Mutating an antibody Fv against the Neisseria ribonuclease P protein

The target's only cysteine sat on a helix at the binding site, between an arginine and a histidine. That target was the protein component of Neisseria ribonuclease P, and the binder was an antibody Fv. Target and binder were modeled together, so every structure and binding outcome here was a prediction rather than a measurement.

The target sequence: MQVLQSDINPYGHARLGLVVGKKAAKRANERNYMKRVIREWFRCHKNELPPRDFVVRVKQRFDRSSFTEARRELAQLMLSQKS

The starting Fv: VH: EVQLVQSGAEVKKPGASVKVSCKASGYNFTVYKTYWVRQAPGQGLEWIGEIMLGSGEANFNEKFKSRATLTVDTSTSTAYLELSSLRSEDTAVYYCARPYLFYYWGQGTLVTVSS VL: DIQMTQSPSSLSASVGDRVTITCKASQNVNYPLAWFQQKPGKAPKGLIYSADLLQSGVPSRFSGSGSGTDFTLTISSLQPEDFATYYCQQRYGNRYTFGQGTKVEIK

The predicted pose of the binder on its target:
């Protein structure tokens, strides 16, 4: 996955954008699974995120068998911040 | 480097108020929350509340909501905790912290409340 | 508020021992669970975030596991500098709560 973040937004909380295209997965149910995993992660970790806009781009498909690795990667990319 | 420097120790009588300062450096103070946590002698950590500098929005542990005030001065990058109607049970070391991934903590401020 | 209960409250161990500390939430906190180390007279230091991710600069003998309500901090081979008090903290809810702490003492 790739994560891009904006400067501080005026909304006072983190916001999420998703880019999950057919290059990541051809089947809609596979894309929808990945979107749900990322959205659920974001909902659970919102209190640890600064008030920026985060765009998560999925480059490679992940599924139920790779969930733990995907969750850890997402956490590292989203929560790894410099001062 | 990230640094949080707190005001010095205080001795107060019951019923008084105390105001602890926390000066931040080495990061964009306005982007991040400031947490306040206390620790009574021989006891564990207790979250008091947080303040979001961009919005000025504060969130409190219900136990402290009626007596605690959190403020910021962005021009000096300083956060403040004020606790009123002090009791002997409020005797503790008070910490400020920047939360998120790298929790950075101030050195602590001992507040002693005694008759 | 979400209550966090640590077990044990204290333990005695020798250098080289494997140490396991548990933390139980009164309701589901998913993955936003952190572990802190605190030495006497010092501010707490972060060890683990997101239940099982090691913070930068923390020795690999520390590990975290769990999700939901049951979490574990493990020190695989206790070192002299690891004698401290350890706290869990949930970061899922708006009112962050700490466990009561676990004191690890030298035997």
């Amino acid at each position: 996955m790739q994560v891009l973040q904006s400067d501080i937004n005026p909304y006072g909380h983190a916001r999420l954008g998703l880019v999950v295209g057919k290059k990541a997965a051809k089947r809609a149910n596979e894309r929808n699974y990945m979107k749900r995993v990322i959205r659920e992660w974001f909902r659970c970790h919102k209190n640890e995120l600064p008030p920026r806009d985060f765009v998560v781009r999925v480059k490679q498909r992940f599924d139920r068998s790779s969930f733990t690795e995907a969750r850890r990667e997402l956490a590292q990319l989203m929560l790894s911040q410099k001062s | 480097e990230v640094q949080l420097v707190q005001s010095g120790a205080e001795v107060k009588k019951p019923g008084a108020s105390v105001k602890v300062s926390c000066k931040a450096s080495g990061y964009n103070f306005t982007v991040y929350k400031t947490y306040w946590v206390r620790q009574a002698p021989g006891q564990g950590l207790e979250w008091i509340g947080e303040i979001m500098l961009g919005s000025g929005e504060a969130n409190f542990n219900e136990k402290f909501k009626s007596r605690a005030t959190l403020t910021v001065d962005t021009s000096t990058s300083t956060a403040y905790l004020e606790l009123s109607s002090l009791r002997s049970e409020d005797t503790a070391v008070y910490y400020c912290a920047r939360p998120y991934l790298f929790y950075y903590w101030g050195q602590g401020t001992l507040v002693t409340v005694s008759s | 508020d979400i209550q966090m209960t640590q077990s044990p409250s204290s333990l005695s161990a020798s250098v080289g021992d494997r140490v396991t500390i548990t933390c139980k939430a009164s309701q589901n906190v998913n993955y936003p669970l952190a572990w802190f180390q605190q030495k006497p007279g010092k501010a707490p230091k972060g060890l683990i975030y997101s239940a099982d991710l090691l913070q930068s600069g923390v020795p690999s003998r520390f590990s975290g596991s769990g999700s939901g309500t049951d979490f574990t901090l493990t020190i695989s081979s206790l070192q002299p500098e690891d004698f401290a008090t350890y706290y869990c903290q949930q970061r899922y809810g708006n009112r962050y709560t700490f466990g009561q702490g676990t004191k690890v003492e030298i035997k």

Binder residues carry HC or LC for the heavy or light chain, numbered sequentially along each, and unprefixed residues belong to the target. Each mutant was made from and compared with the baseline, the best design up to that point.

In the starting model, the light chain lay against two helical patches, one running from R43 to E48 and the other from R71 to L79. The heavy chain reached into the loops around I8, P50 and S80.

The first mutant combined HC V31I, HC Y100M and LC P32E, and its predicted binding was much weaker. The original residues had packed against I8, the E48 to P50 stretch, and C44 and H45, respectively. The mutant could not be placed reliably, so its contacts were unknown. Exchanging a rigid proline for a charged glutamate may have disturbed CDR-L1.

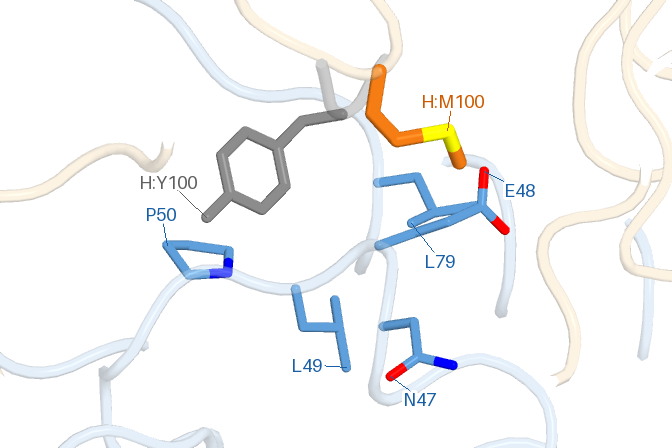
HC Y100M overlaid on the baseline pose near E48, L49 and P50, with the old side chain gray, the new one orange and target residues blue. In every panel, a dashed line is a polar contact in that particular model; some don't hold up in repeat predictions, and the text doesn't count them.

HC N28I, HC Y100M and LC D52S were together expected to reduce affinity greatly. LC D52 had formed salt bridges with R71 and R72, whereas serine offered only a hydrogen bond to R71. HC M100 packed against P50 and L79, leaving E48 and L49, and HC I28 had no stable partner. Removing a negative charge beside two arginines was a plausible cost.

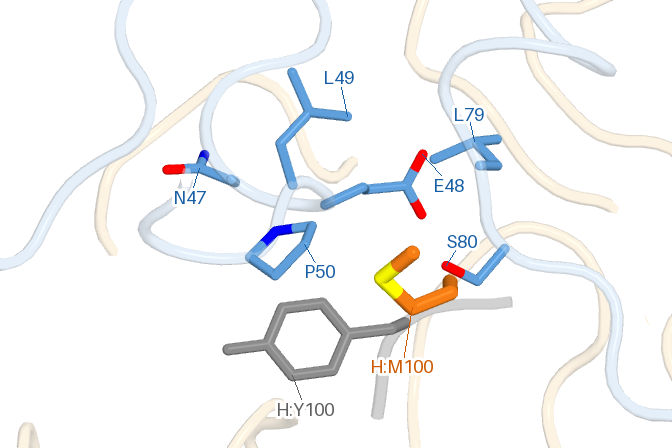
HC Y100M beside target E48, L49, P50 and L79.

With HC Y32G, HC R98S and LC D52N, predicted binding was far weaker. HC Y32 had hydrogen-bonded to the K82 backbone, while HC R98 had no regular contact. No dependable complex emerged. Asparagine resembles aspartate in shape but lacks its charge, so it could not have preserved the salt bridges.

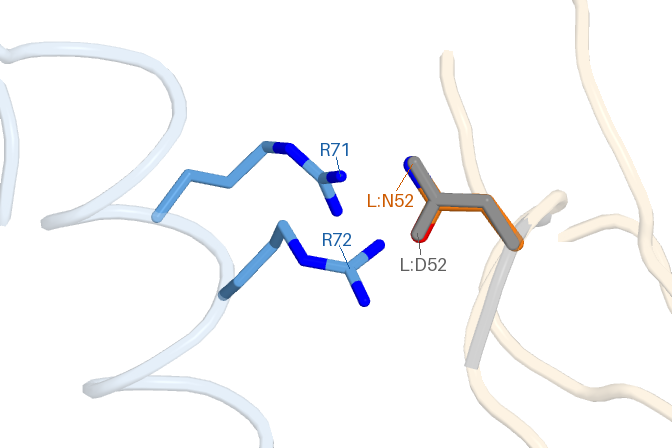
LC D52N overlaid on the baseline pose beside target R71 and R72.

Pairing LC L53D with LC Y92P was expected to lower affinity sharply. The leucine had rested against R72 and Q76. The tyrosine had packed against C44 and hydrogen-bonded to R43 and, through its backbone, N47. The mutant's placement was uncertain, but aspartate offers little nonpolar surface, and proline could have distorted CDR-L3.

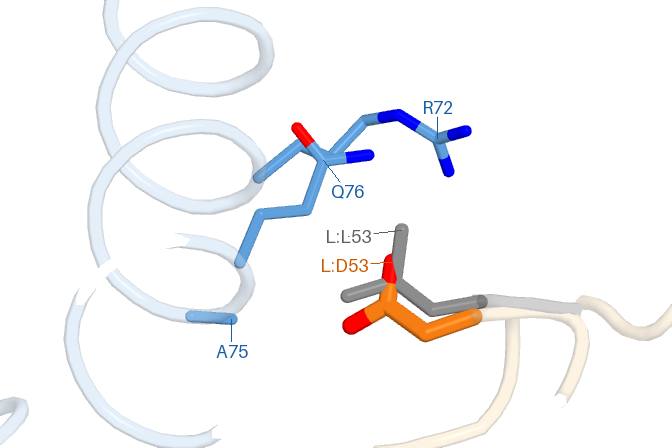
LC L53D overlaid on the baseline pose near target R72, A75 and Q76.

HC Y32E, LC L53M and LC Y92E gave much weaker predicted binding. HC E32 lost the bond to K82, and LC M53 kept R72 but not Q76. LC E92 only grazed R43, giving up the tyrosine's hydrogen bonds and its packing against C44. Placing an acid near an arginine did not guarantee a salt bridge.

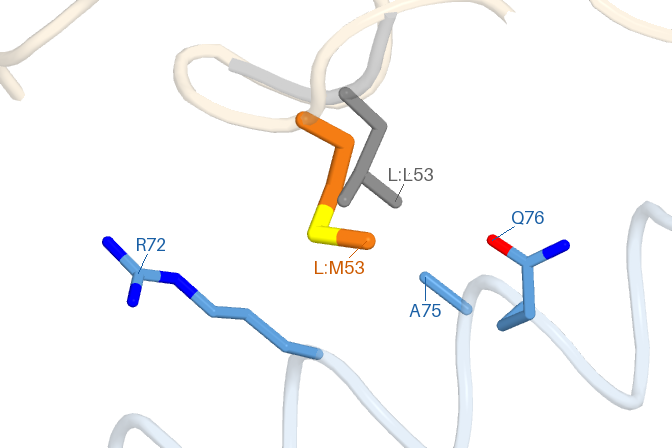
LC L53M with target R72, A75 and Q76.

Two adjacent mutations, HC V31F and HC Y32F, were expected to reduce affinity. HC F31 still lay against I8, but HC F32, lacking tyrosine's hydroxyl, no longer bonded to K82. The backbone bond from LC D52 to R72 also disappeared. This suggested a role for the hydroxyl, although the neighboring mutation could have contributed.

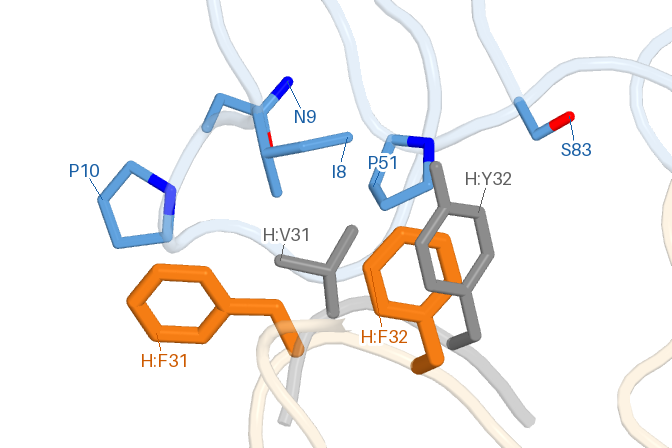
HC V31F and HC Y32F near target I8, P51 and S83, with the baseline overlaid on the mutant's pose.

For HC G26Y, HC R98Y and HC L101W, predicted binding was far weaker. Of the original residues, only HC L101 had packed against the target, at L79 and S80. The model settled on no trustworthy arrangement, perhaps because the added aromatic rings crowded the heavy-chain loops.

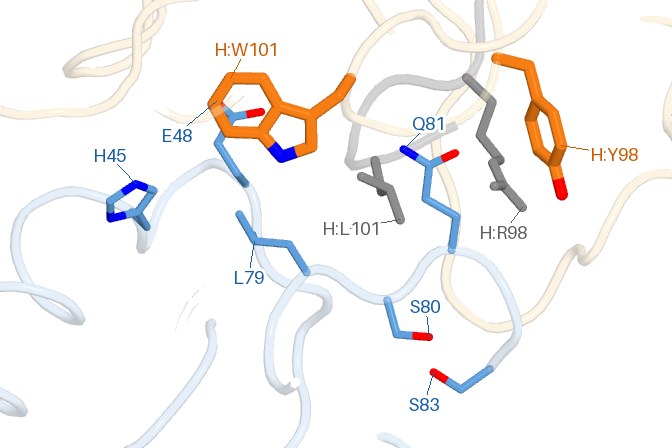
HC L101W and HC R98Y near target L79, S80 and Q81.

A large drop in affinity was predicted for HC Y32L, LC R91Q and LC Y92A. LC Q91 still touched E48 but lost arginine's salt bridge there and the backbone bond to N47. Neither HC L32 nor LC A92 held a contact, and LC Y96 slipped off N47. New packing between HC Y103 and Q81 apparently could not compensate.

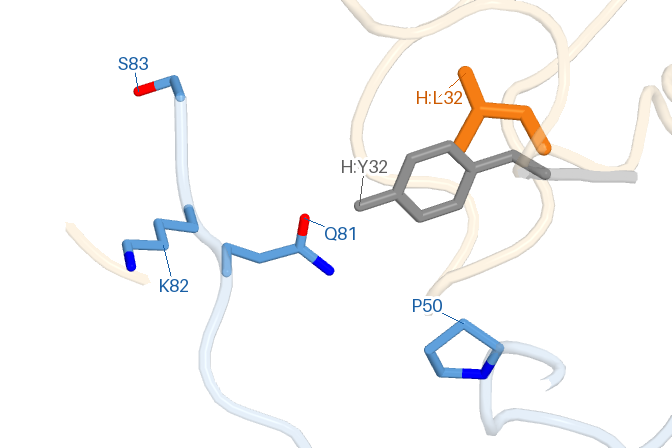
HC Y32L with target P50, Q81 and K82.

HC Y27H, HC L101I and LC D52S made predicted binding weaker. HC I101 kept L79 and S80 and added Q81, but LC S52 merely brushed R71, with the salt bridges gone. HC H27 lost a marginal contact with S83, and HC V31 left I8. The extra packing seemed to be outweighed by these losses.

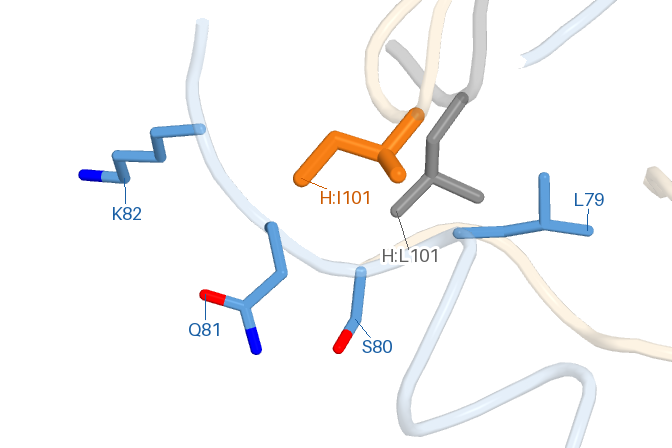
HC L101I beside target L79, S80 and Q81.

The mutant carrying LC S50L and LC L53R was expected to have much lower affinity. The serine had hydrogen-bonded to H45, which a leucine side chain cannot do. Arginine brought positive charge to a position that had rested against R72. Crowding and repulsion were both plausible, but the modeled complex was too uncertain to show either.

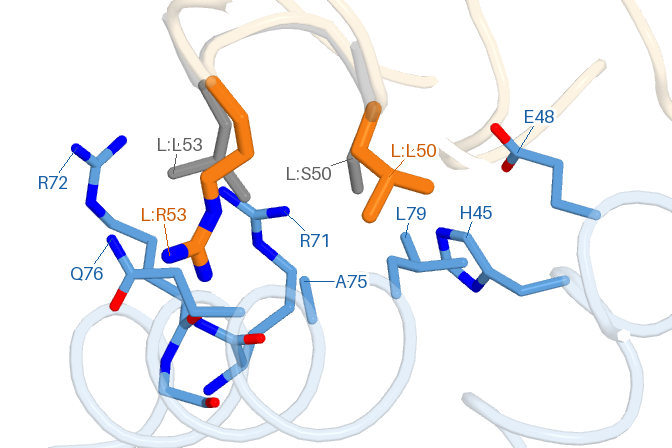
LC S50L and LC L53R overlaid on the baseline pose near target H45, R71, R72 and Q76.

LC S50Y with LC G93F left predicted binding far weaker. Both put large rings where small residues had made hydrogen bonds, the serine to H45 and the glycine backbone to N47. No reliable placement was found, so a shortage of room remained an inference.

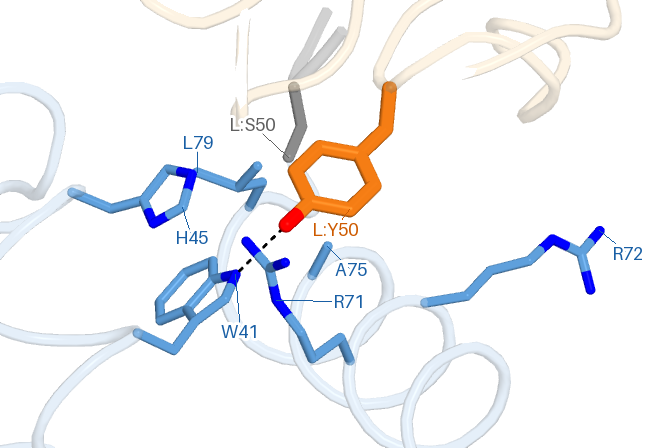
LC S50Y among target W41, H45, R71 and A75.

HC T30L and HC F102D were expected to enhance affinity, and this mutant became the baseline. Direct contacts did not explain the gain. HC F102 had only skimmed Q81, neither new residue consistently touched the target, and HC L101 lost S80. In this model HC Y32 hydrogen-bonded to Q81, and LC S50 to R71.

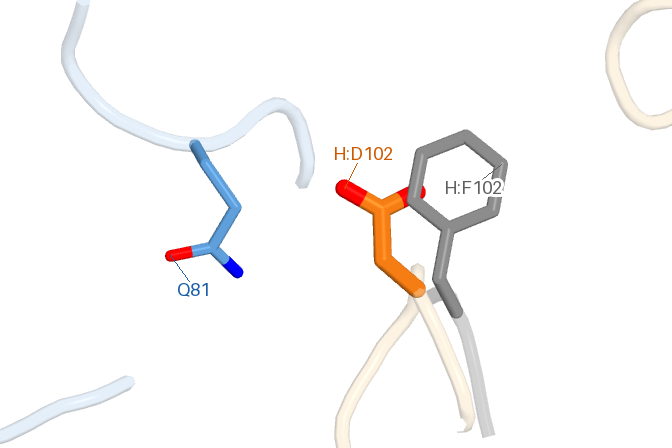
HC F102D near target Q81.

Against the new baseline, HC Y32N, HC L101G and LC G93R gave weaker predicted binding. HC N32 exchanged the Q81 bond for packing against P50, HC G101 scarcely reached L79, and LC R93 lost the backbone bond to N47. HC Y100 also withdrew from E48 and L49. New bonds from HC K33 to N47 and LC S50 to H45 apparently fell short of offsetting this.

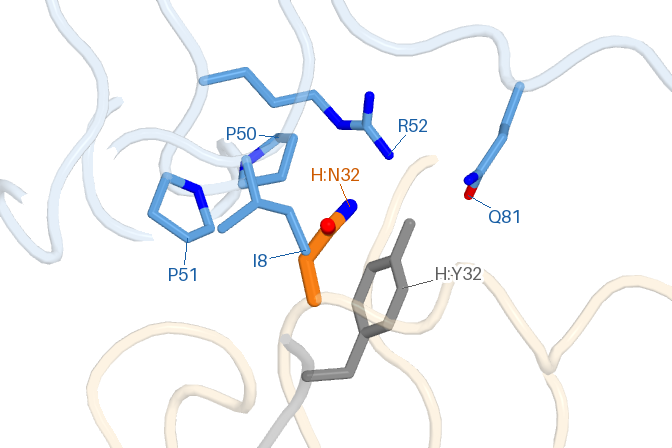
HC Y32N with target P50, P51 and Q81.

Predicted binding was much weaker with HC Y100M, LC Y49H and LC D52N. HC M100 kept E48 and traded L49 and P50 for L79, which LC H49 now hardly touched. LC N52 made only glancing contacts with T68, R71 and R72. Despite some gains elsewhere, the result again pointed to the value of the aspartate's charge.

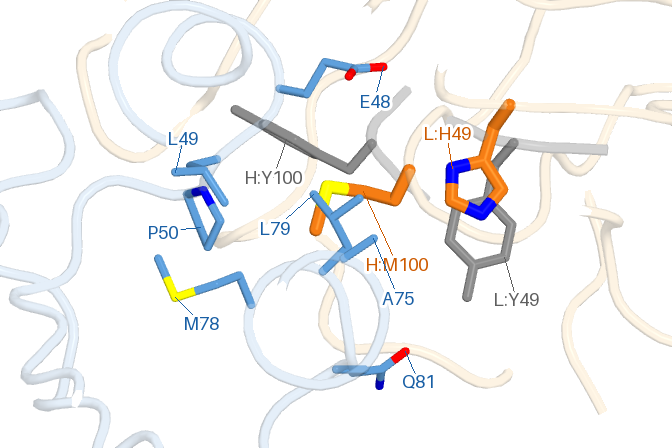
HC Y100M and LC Y49H near target E48, P50 and L79.

HC Y100G, LC N30D and LC R91S were expected to reduce affinity substantially. Glycine gave up the packing along E48 to P50, and LC S91 replaced the E48 salt bridge with a hydrogen bond. LC D30 kept C44 and gained a salt bridge to R43, a reminder that one attractive new contact need not improve a whole interface.

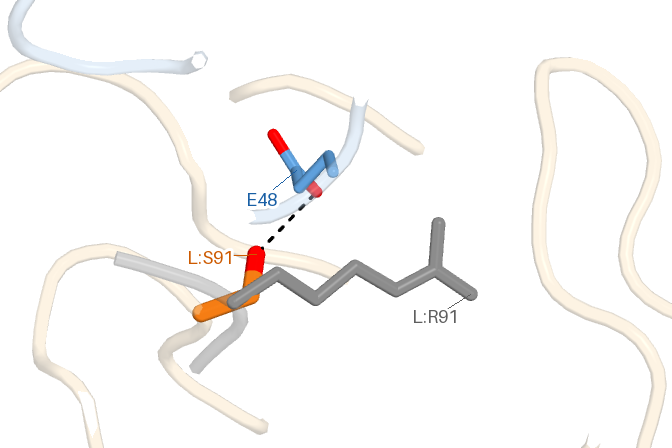
LC R91S beside target E48.

Combining HC N28I, LC Y31L and LC S50L produced far weaker predicted binding. HC N28 had no lasting contact, but both light-chain residues had engaged R71, the tyrosine by packing and the serine by hydrogen bonding. As with the other mutants that enlarged LC S50, the Fv could not be positioned with confidence.

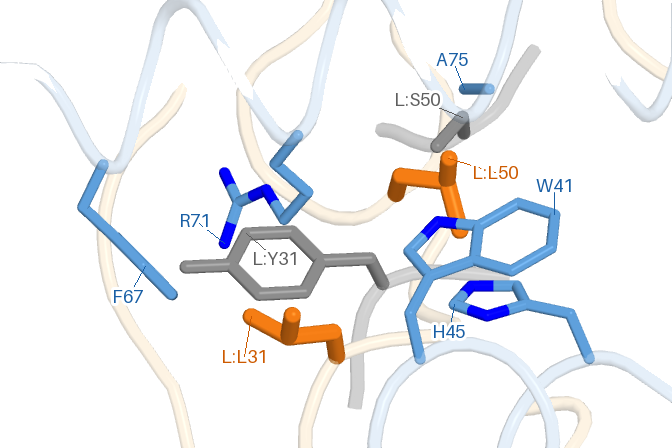
LC S50L and LC Y31L among target W41, H45, F67 and R71.

With HC Y100G, LC Y31H and LC G93D, predicted binding was essentially unchanged, and the baseline was kept. HC G100 lost the tyrosine's packing, and LC D93 lost the N47 bond. However, LC H31 kept its packing against R71 and added a hydrogen bond, while HC K33 bonded to the N47 backbone. These gains may have balanced the losses, and HC Y100 was evidently replaceable in this setting.

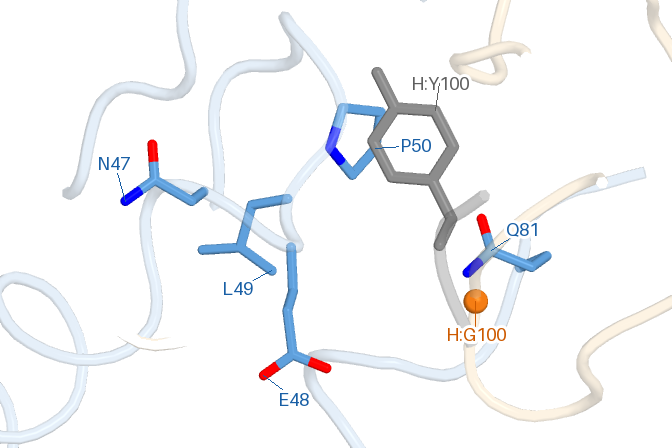
HC Y100G with target E48, L49, P50 and Q81.

HC M52R, HC L101G and LC R91V made predicted binding stronger, and all were carried forward. LC V91 gave up the E48 salt bridge but still packed there, and its backbone bonded to N47. HC G101 nearly lost L79, and neither residue at HC position 52 held a contact. Elsewhere HC Y32 met P50, HC L53 met P51, and HC K33 bonded to the N47 backbone. HC Y100 left E48, and the bonds from LC S50's side chain to R71 and from LC Y96 to N47 were lost. The smaller side chains may have let the loops settle differently, although no single mutation could be credited.

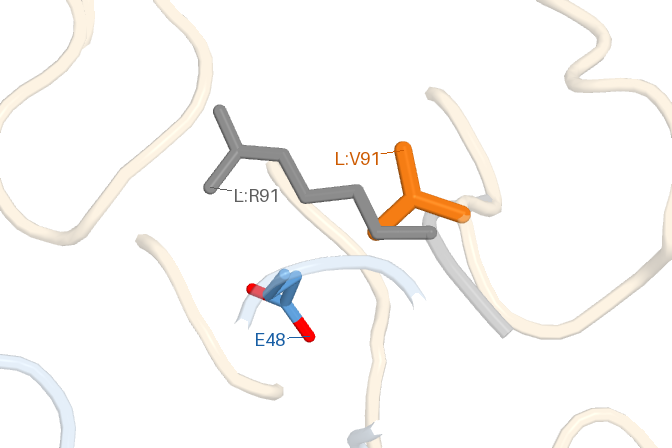
LC R91V beside target E48.

That mutant was the best design overall, with predicted binding much stronger than at the start. It carried HC T30L, HC M52R, HC L101G, HC F102D and LC R91V.

The final Fv: VH: EVQLVQSGAEVKKPGASVKVSCKASGYNFLVYKTYWVRQAPGQGLEWIGEIRLGSGEANFNEKFKSRATLTVDTSTSTAYLELSSLRSEDTAVYYCARPYGDYYWGQGTLVTVSS VL: DIQMTQSPSSLSASVGDRVTITCKASQNVNYPLAWFQQKPGKAPKGLIYSADLLQSGVPSRFSGSGSGTDFTLTISSLQPEDFATYYCQQVYGNRYTFGQGTKVEIK

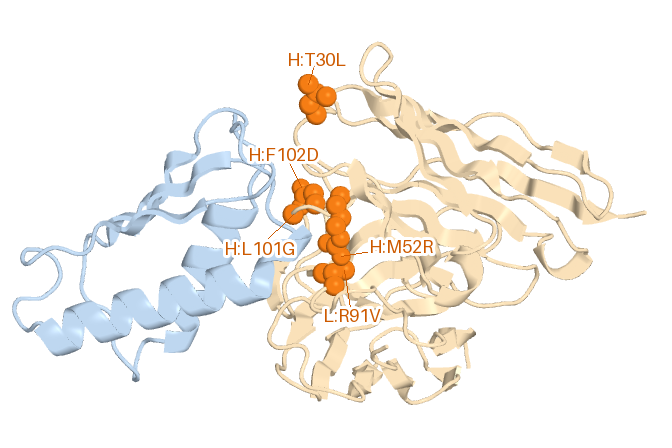
The whole final complex, with the target pale blue, the binder pale orange and side chains that differ from the start as orange spheres.

The predictions favored an acid at LC 52 facing R71 and R72, a small polar residue at LC 50 near H45, and leucine at LC 53 against R72, A75 and Q76. Rings suited LC 31 against R71, LC 49 against L79 and LC 92 against C44. They also favored a CDR-L3 backbone able to hydrogen-bond to N47, joined by HC K33. On the loop side, HC V31 and HC L53 supplied nonpolar packing, while tyrosines at HC 32 and HC 100 lay against P50 and Q81 and bonded to the target's backbone.

The predictions tolerated smaller residues at LC 91 and HC 101 only in some combinations. They disfavored every mutant that neutralized LC D52, enlarged LC S50, or replaced LC L53, LC Y92 or HC Y32. Because mutations always came in groups, these were recurring patterns rather than isolated effects, but they marked the changes most worth avoiding.